Researcher: What is the target, and where is the site?

Modeller: It is the double-stranded RNA-binding domain of Streptococcus thermophilus ribonuclease 3, and the site spans helices and neighbouring strands. All structures and binding changes here are computational predictions, not observations.

Researcher: The target sequence is: DYKTALQERLQVNGKVDITYTVIDESGPAHAKEFTMQVAVDGKELSTGFGKSKKLAEQAAAKSALEQLGN

The starting antibody Fv, numbered sequentially along each chain, is: VH: QVQLVQSGAEVKKPGASVKVSCKASGYTFTRHYIHWVRQAPGQGLEWMGTILASNGGANYAQKFQGRVSMTRDTSTSTVYMELSSLRYEDTAVYYCARNPTILSGEGYAISLNAFAYWGQGTLVTVSS VL: QSVLTQPASVSGSPGQSITISCTGTSSDIGLLGSVSWYQQHPGKAPKLMIYEVSKRPSGVSSRFSGSKSGNTASLTISGLQAEDEADYYCFSLGGGGERVFGGGTKLTVL

This is the structural model for those sequences.
Amino acid sequence: DYKTALQERLQVNGKVDITYTVIDESGPAHAKEFTMQVAVDGKELSTGFGKSKKLAEQAAAKSALEQLGN
Amino acid sequence: QVQLVQSGAEVKKPGASVKVSCKASGYTFTRHYIHWVRQAPGQGLEWMGTILASNGGANYAQKFQGRVSMTRDTSTSTVYMELSSLRYEDTAVYYCARNPTILSGEGYAISLNAFAYWGQGTLVTVSS
Amino acid sequence: QSVLTQPASVSGSPGQSITISCTGTSSDIGLLGSVSWYQQHPGKAPKLMIYEVSKRPSGVSSRFSGSKSGNTASLTISGLQAEDEADYYCFSLGGGGERVFGGGTKLTVL
């Protein structure tokens, strides 16, 4: 679970505020695509896209994890 | 395959506005952000803001808040950046740029912190 | 208000390795860590060389590598070649939530 992994990674260095925000929804009701943005302490890191909010959140969290260093 | 093609050079007087276009092709326009970055002669790169093509939501660098407007036309896959109340220091090459895409299972993501594809640049000269 | 500090210039001889630093603070590079690097030849648009600290886009030579330690990101160019002579910029999310480029580094190949 990328959301959990992101939280664990960031909180090693102290408490941080991780927020996920729906910034767009498009398409017909049976084929909606969601756009979710993840921010850390108000700083926008990445945007994820998926056919459910959960999938979009996981995509955003995965991208944020990868940006934190390899 | 991804291409960003910008409008031609402009000469403007102080106090005027300029509107630069950036036509996108080779990808699904509505699924990505377009960023604007400028560079004054002999100077470094400066991020101005970004727009999400699907809904037109834009975020601007604080320095440009109140003077910059970013819009898009999904029917032509084109983004516009308009800078108003021009000053001599606004003389610069203006670039549009798009983030890389990161695939994630049944979804995908973009990083707001990288610019993989760039337009050719548009020189805007502000002179009297 | 965020500033990413790069040396104004670096130089090296063909075949050598050189490193360009990009130093921020614990509230930007040190916290979030996402850094990208751009090469710019005169009159040309910037080209993405490294993103997400150490990832190379397709088509970028393996001579280019990126790393980060604490508040400093580094771009390393091994096997230096004449065409590497260019300006190099780092980019990151700043401490105030602003996206910011470093001031740029002119690389001269002697």
């Amino acid at each position: 679970d990328y959301k959990t992994a992101l939280q664990e990674r960031l909180q090693v260095n102290g408490k941080v505020d991780i927020t996920y925000t729906v910034i767009d929804e498009s398409g017909p009701a049976h084929a909606k695509e969601f756009t979710m943005q993840v921010a850390v302490d108000g700083k926008e890191l990445s945007t994820g896209f998926g056919k459910s909010k959960k999938l979009a959140e996981q995509a955003a969290a995965k991208s944020a994890l990868e940006q934190l260093g390899n | 395959q991804v291409q960003l093609v910008q409008s031609g050079a402009e000469v403007k007087k102080p106090g005027a506005s300029v509107k630069v276009s950036c036509k996108a092709s080779g990808y699904t326009f509505t699924r990505h952000y377009i960023h604007w970055v400028r560079q004054a002669p002999g100077q470094g790169l400066e991020w101005m803001g970004t727009i999400l093509a699907s809904n037109g939501g834009a975020n601007y660098a604080q320095k440009f808040q109140g003077r910059v407007s970013m819009t898009r036309d999904t029917s032509t896959s084109t983004v516009y950046m308009e800078l108003s109340s021009l000053r001599y220091e606004d003389t610069a090459v203006y670039y549009c740029a798009r983030n890389p895409t990161i695939l994630s299972g049944e979804g995908y993501a973009i990083s707001l912190n990288a610019f993989a594809y760039w337009g050719q640049g548009t020189l805007v000269t502000v002179s009297s | 208000q965020s500033v990413l500090t790069q040396p104004a210039s670096v130089s090296g001889s063909p075949g050598q390795s050189i490193t360009i630093s990009c130093t921020g603070t614990s509230s930007d590079i040190g916290l979030l860590g996402s850094v990208s690097w751009y090469q710019q030849h005169p009159g040309k648009a910037p080209k993405l060389m490294i993103y997400e600290v150490s990832k190379r886009p397709s088509g970028v030579s393996s001579r280019f590598s990126g790393s980060k330690s604490g508040n400093t990101a580094s771009l390393t160019i091994s096997g230096l070649q004449a065409e590497d002579e260019a300006d190099y910029y780092c980019f990151s999310l700043g401490g105030g939530g602003e996206r910011v480029f470093g001031g740029g580094t002119k690389l001269t190949v002697l």

Characterise the predicted binding outcome of heavy S54H, in CDR-H2. The starting design is our reference and has no reliable pose, so the serine's contacts are unknown.

Modeller: Essentially unchanged binding. The mutant cannot be placed confidently either.

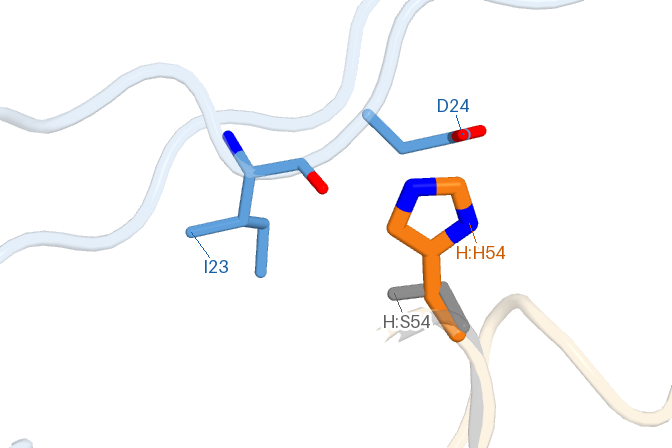
Heavy S54H near target I23 and D24, with the old binder overlaid on the new pose, the old side chain gray, the new orange and target residues blue. Only one of the repeated predictions is pictured each time, with dashes for its possible hydrogen bonds; the text goes by what most predictions agree on, which may be fewer bonds.

Researcher: Should heavy S54Y, at that same serine, bind worse than the reference?

Modeller: No, it is predicted to bind about the same. The pose stays uncertain, so neither ring seems enough to anchor it.

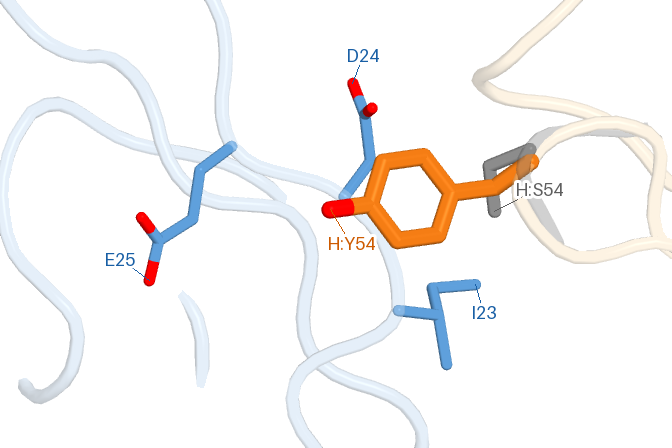
Heavy S54Y near target I23, D24 and E25, with the old binder overlaid on the new pose.

Researcher: Is predicted binding gained or reduced with heavy Y108I, in the still unplaced CDR-H3?

Modeller: Neither; it's about level, again without a dependable pose to interpret.

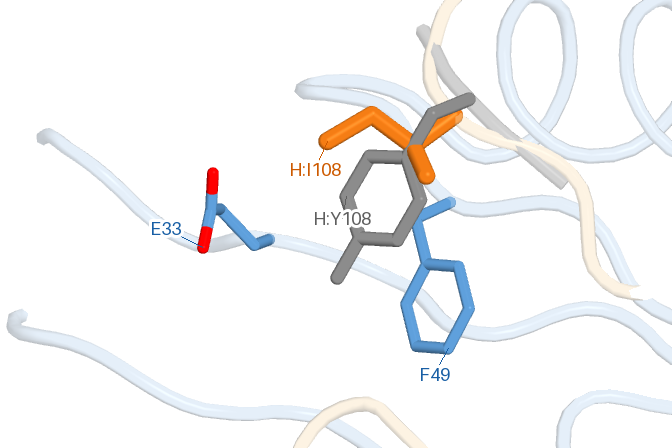
Heavy Y108I with target E33 and F49.

Researcher: What is the expected affinity change for heavy L103V+A109L, also at unplaced CDR-H3 positions?

Modeller: A decrease. The pose remains unresolved, so contacts cannot explain it.

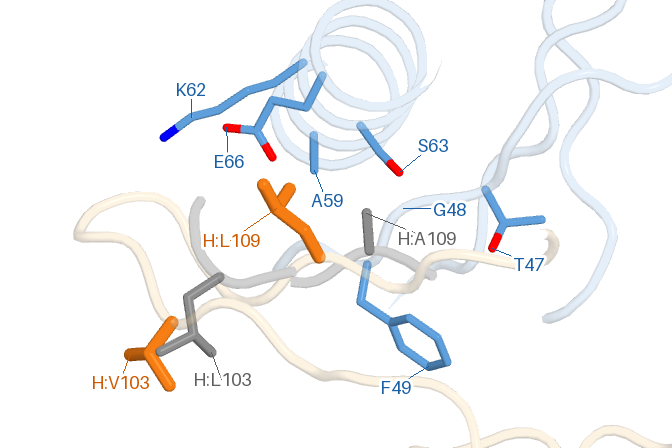
Heavy L103V+A109L with target residues including T47, F49, A59 and S63.

Researcher: Characterise the predicted outcome of heavy S104F+S111Q, replacing CDR-H3 serines whose contacts are unknown.

Modeller: Improved binding, and this becomes the reference. A confident pose appears, with heavy F104 against target Y2, Q58, A59 and K62, and heavy Q111 grazing S63, E66 and Q67. The ring plausibly anchors the loop by covering nonpolar parts of the helices, though neither substitution is tested alone.

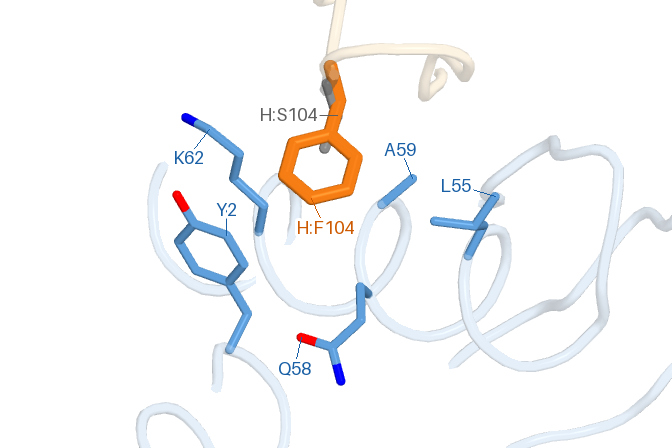
Heavy S104F with target Y2, Q58, A59 and K62.

Researcher: In CDR-L3, light L93 rests on target K43 and makes a backbone hydrogen bond to it, while light G94 just brushes it. Should light L93K+G94D bind worse than the reference?

Modeller: Yes, far worse in the prediction, and the pose becomes unreliable. The new lysine may repel target K43, or the turn may need glycine's flexibility.

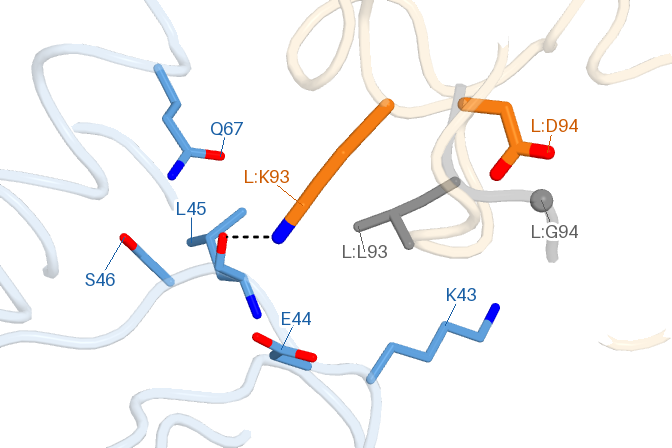
Light L93K+G94D with target residues including K43, E44 and L45.

Researcher: Light L32, in CDR-L1, lies against target V40, K43 and L45. Is predicted binding gained or reduced with light L32Y?

Modeller: Neither, so the leucine stays. Tyrosine contacts target L10, V40 and L68, and light K55 gains a salt bridge to target E66. It seems to trade one greasy patch for another without net benefit.

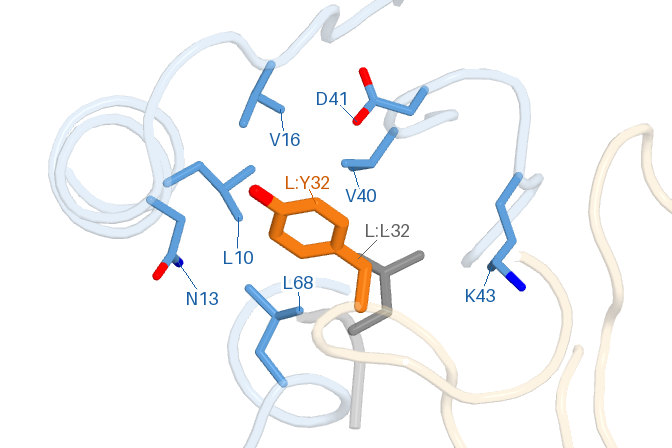
Light L32Y with target residues including L10, V40, K43 and L68.

Researcher: Heavy F104 covers target Y2, Q58, A59 and K62. Heavy Y108 leans on target F49, their backbones hydrogen-bonded. What is the expected affinity change for heavy F104N+Y108M?

Modeller: A decrease, with no trustworthy pose. Small, polar asparagine probably cannot replace the ring's packing, but the methionine may contribute too.

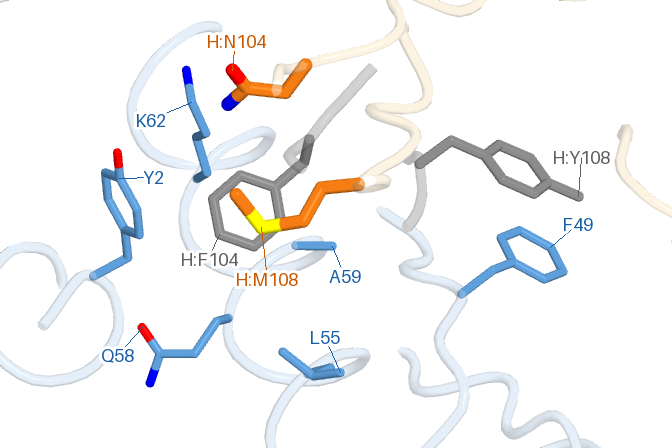
Heavy F104N+Y108M, overlaid on the earlier pose, with target residues including Y2, F49, A59 and K62.

Researcher: Heavy Y33, in CDR-H1, touches and hydrogen-bonds to target T47, and heavy N113 skims target Q67. Characterise the predicted outcome of heavy Y33V+N113D.

Modeller: Severely impaired binding, and the pose is no longer dependable. Valine lacks tyrosine's reach and hydroxyl, while aspartate brings negative charge near target E44. Either could be responsible.

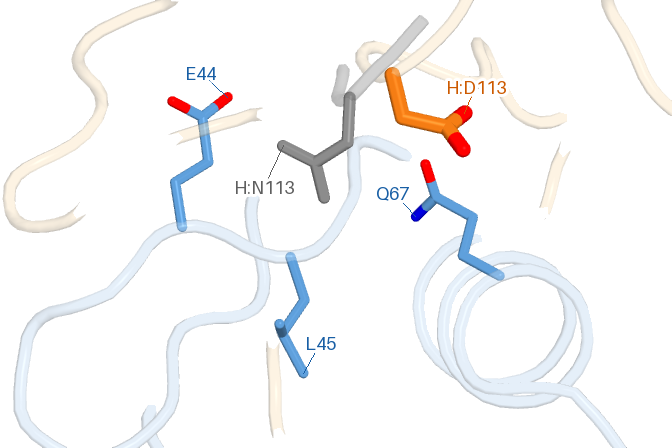
Heavy N113D with target E44, L45 and Q67.

Researcher: Heavy H32 has no lasting target contact, and heavy G107 only grazes target F49. Should heavy H32F+G107M bind worse than the reference?

Modeller: No, it is predicted to bind better, and becomes the reference. Heavy M107 settles on target A59, while heavy F32 still makes no stable contact. Heavy Y33 gains packing and a hydrogen bond with target Q37. Heavy S54 switches its hydrogen bond from target D24 to the I23 backbone, and heavy N55 loses hold of both. Methionine may fill space beside the helix, though the phenylalanine could help indirectly.

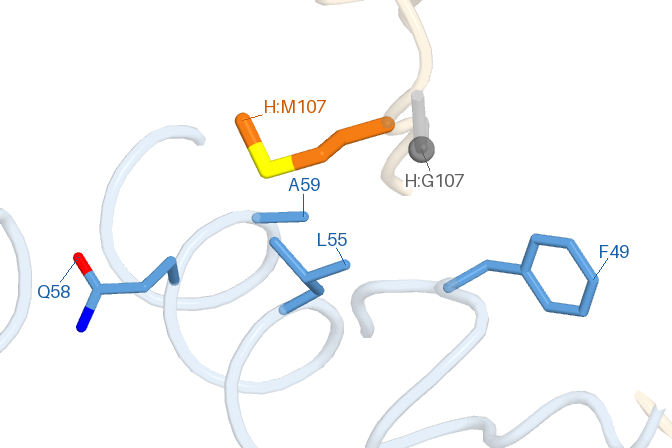
Heavy G107M with target F49, L55, Q58 and A59.

Researcher: Heavy I110 pairs backbones with target T47, and light L32 now rests on target L68. Is predicted binding gained or reduced with heavy I110M+light L32I?

Modeller: Reduced. The backbone bond survives, and light I32 touches target V40, K43, L45 and L68. However, heavy Y33 loses its packing on target Q37, heavy F104 leaves E66, and CDR-H2's hydrogen bonds rearrange. The extra contacts may come at the cost of fit elsewhere.

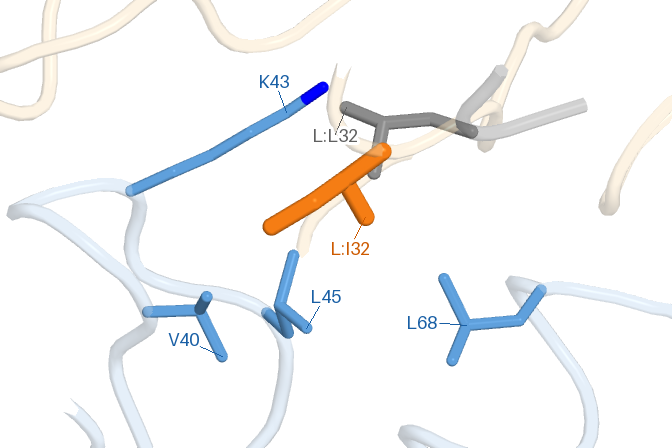
Light L32I with target V40, K43, L45 and L68.

Researcher: Heavy L112 nestles among target Q37 and E44 through T47, pairing backbones with L45. Heavy N113 hydrogen-bonds to target Q67 and the E44 backbone. What is the expected affinity change for heavy L112M+N113M?

Modeller: A large decrease. Heavy M112 keeps packing only on target E44 and S46, and the bonds to the L45 and E44 backbones vanish. Both methionines make backbone hydrogen bonds with target Q67, and other contacts shift. Losing leucine's shape and asparagine's amide probably loosens the loop from the strand, though their shares are unclear.

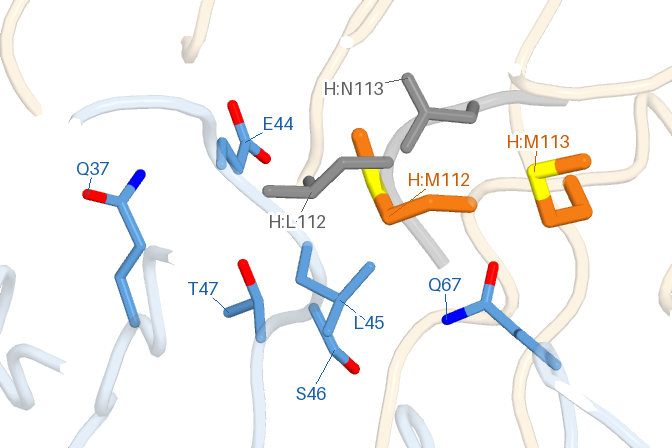
Heavy L112M+N113M with target Q37, E44 through T47, and Q67.

Researcher: Heavy Y108 still leans on target F49 and pairs with its backbone. Characterise the predicted outcome of heavy Y108S.

Modeller: Improved binding, making this the reference. Serine keeps the backbone bond and gives up the packing. The backbone seems to be what matters, and a small side chain may let the loop seat more comfortably.

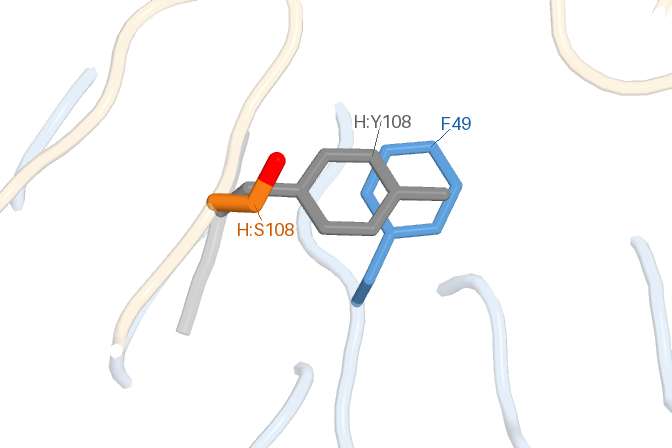
Heavy Y108S with target F49.

Researcher: Heavy S108 has only that backbone bond, and light L32 touches target L68. Should heavy S108Y+light L32Y bind worse than the reference?

Modeller: Yes, it is predicted to be worse. Heavy Y108 regains its F49 packing and light Y32 touches target L10, V40, K43 and L68, but heavy M107 loses target Y2. Reversing the serine substitution is the likelier cause, since light L32Y alone is neutral in an earlier background.

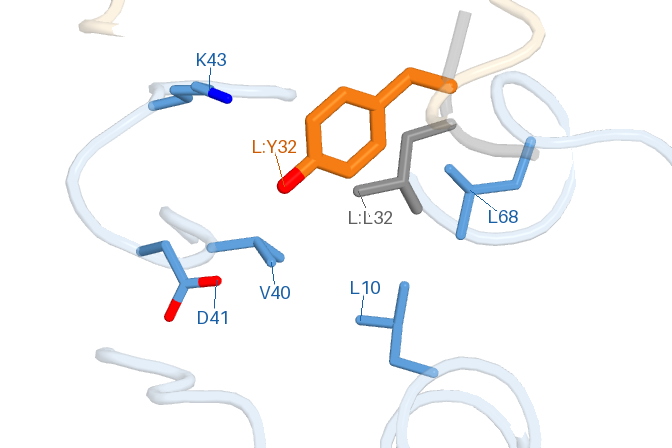
Light L32Y with target L10, V40, D41, K43 and L68.

Researcher: Heavy T101, in CDR-H3, has no persistent target contact, and heavy S108 bonds to the target F49 backbone. Is predicted binding gained or reduced with heavy T101V+S108Y?

Modeller: Reduced. Valine makes no lasting contact either, and tyrosine again lies on F49. That fits a preference for serine at heavy 108, with the valine's own effect unknown.

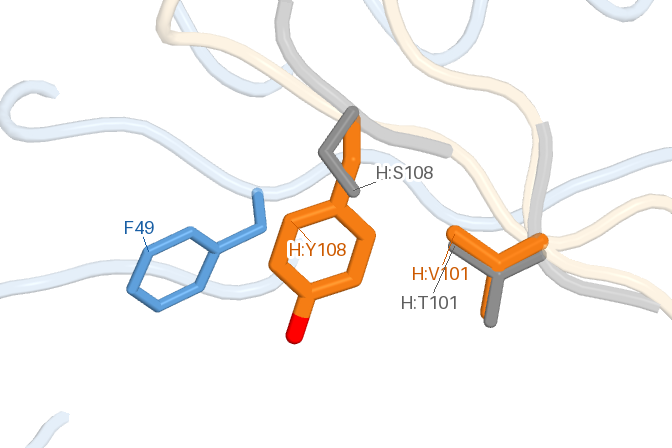
Heavy T101V+S108Y with target F49.

Researcher: Which design is best overall?

Modeller: The one carrying heavy H32F+S104F+G107M+Y108S+S111Q, with the light chain unchanged. It has a confident interface and is predicted to bind far better than the start. Its sequence is: VH: QVQLVQSGAEVKKPGASVKVSCKASGYTFTRFYIHWVRQAPGQGLEWMGTILASNGGANYAQKFQGRVSMTRDTSTSTVYMELSSLRYEDTAVYYCARNPTILFGEMSAIQLNAFAYWGQGTLVTVSS VL: QSVLTQPASVSGSPGQSITISCTGTSSDIGLLGSVSWYQQHPGKAPKLMIYEVSKRPSGVSSRFSGSKSGNTASLTISGLQAEDEADYYCFSLGGGGERVFGGGTKLTVL

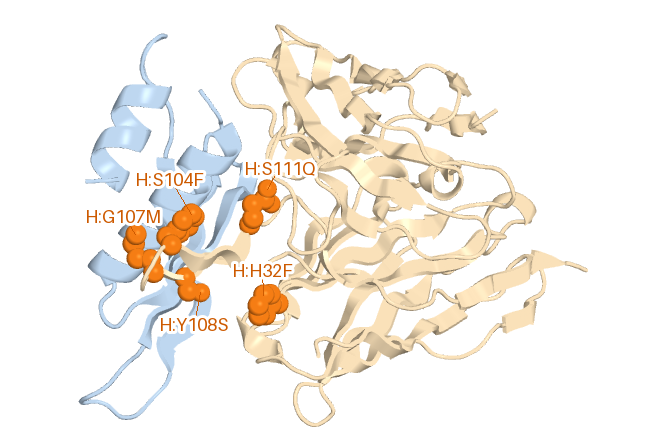
The final complex, with the target pale blue, the binder pale orange and side chains that differ from the start as orange spheres.

Researcher: What does this target want from a binder?

Modeller: The predictions favor a CDR-H3 that runs alongside the target's strand, with heavy S108, I110 and L112 pairing backbones with F49, T47 and L45. They favor a small side chain at heavy 108, leucine at 112, and an amide at 113 to bridge target E44 and Q67. The helices suit large hydrophobic groups, with heavy F104 ending up on target K62, S63 and E66, and heavy M107 on Y2, Q58 and A59.

Around this core, heavy Y33 hydrogen-bonds to target Q37, and light L93 and G94 hold K43. Positive side chains meet the target's glutamates: heavy R31 with E33, light K55 with E66, and light R99 with E44.

The predictions argue against tyrosine at heavy 108 and, with less certainty because the substitutions come in pairs, against shrinking heavy F104 or Y33, replacing heavy L112 or N113, or putting charges at light 93 and 94. Extra contact at light 32 brings no predicted gain.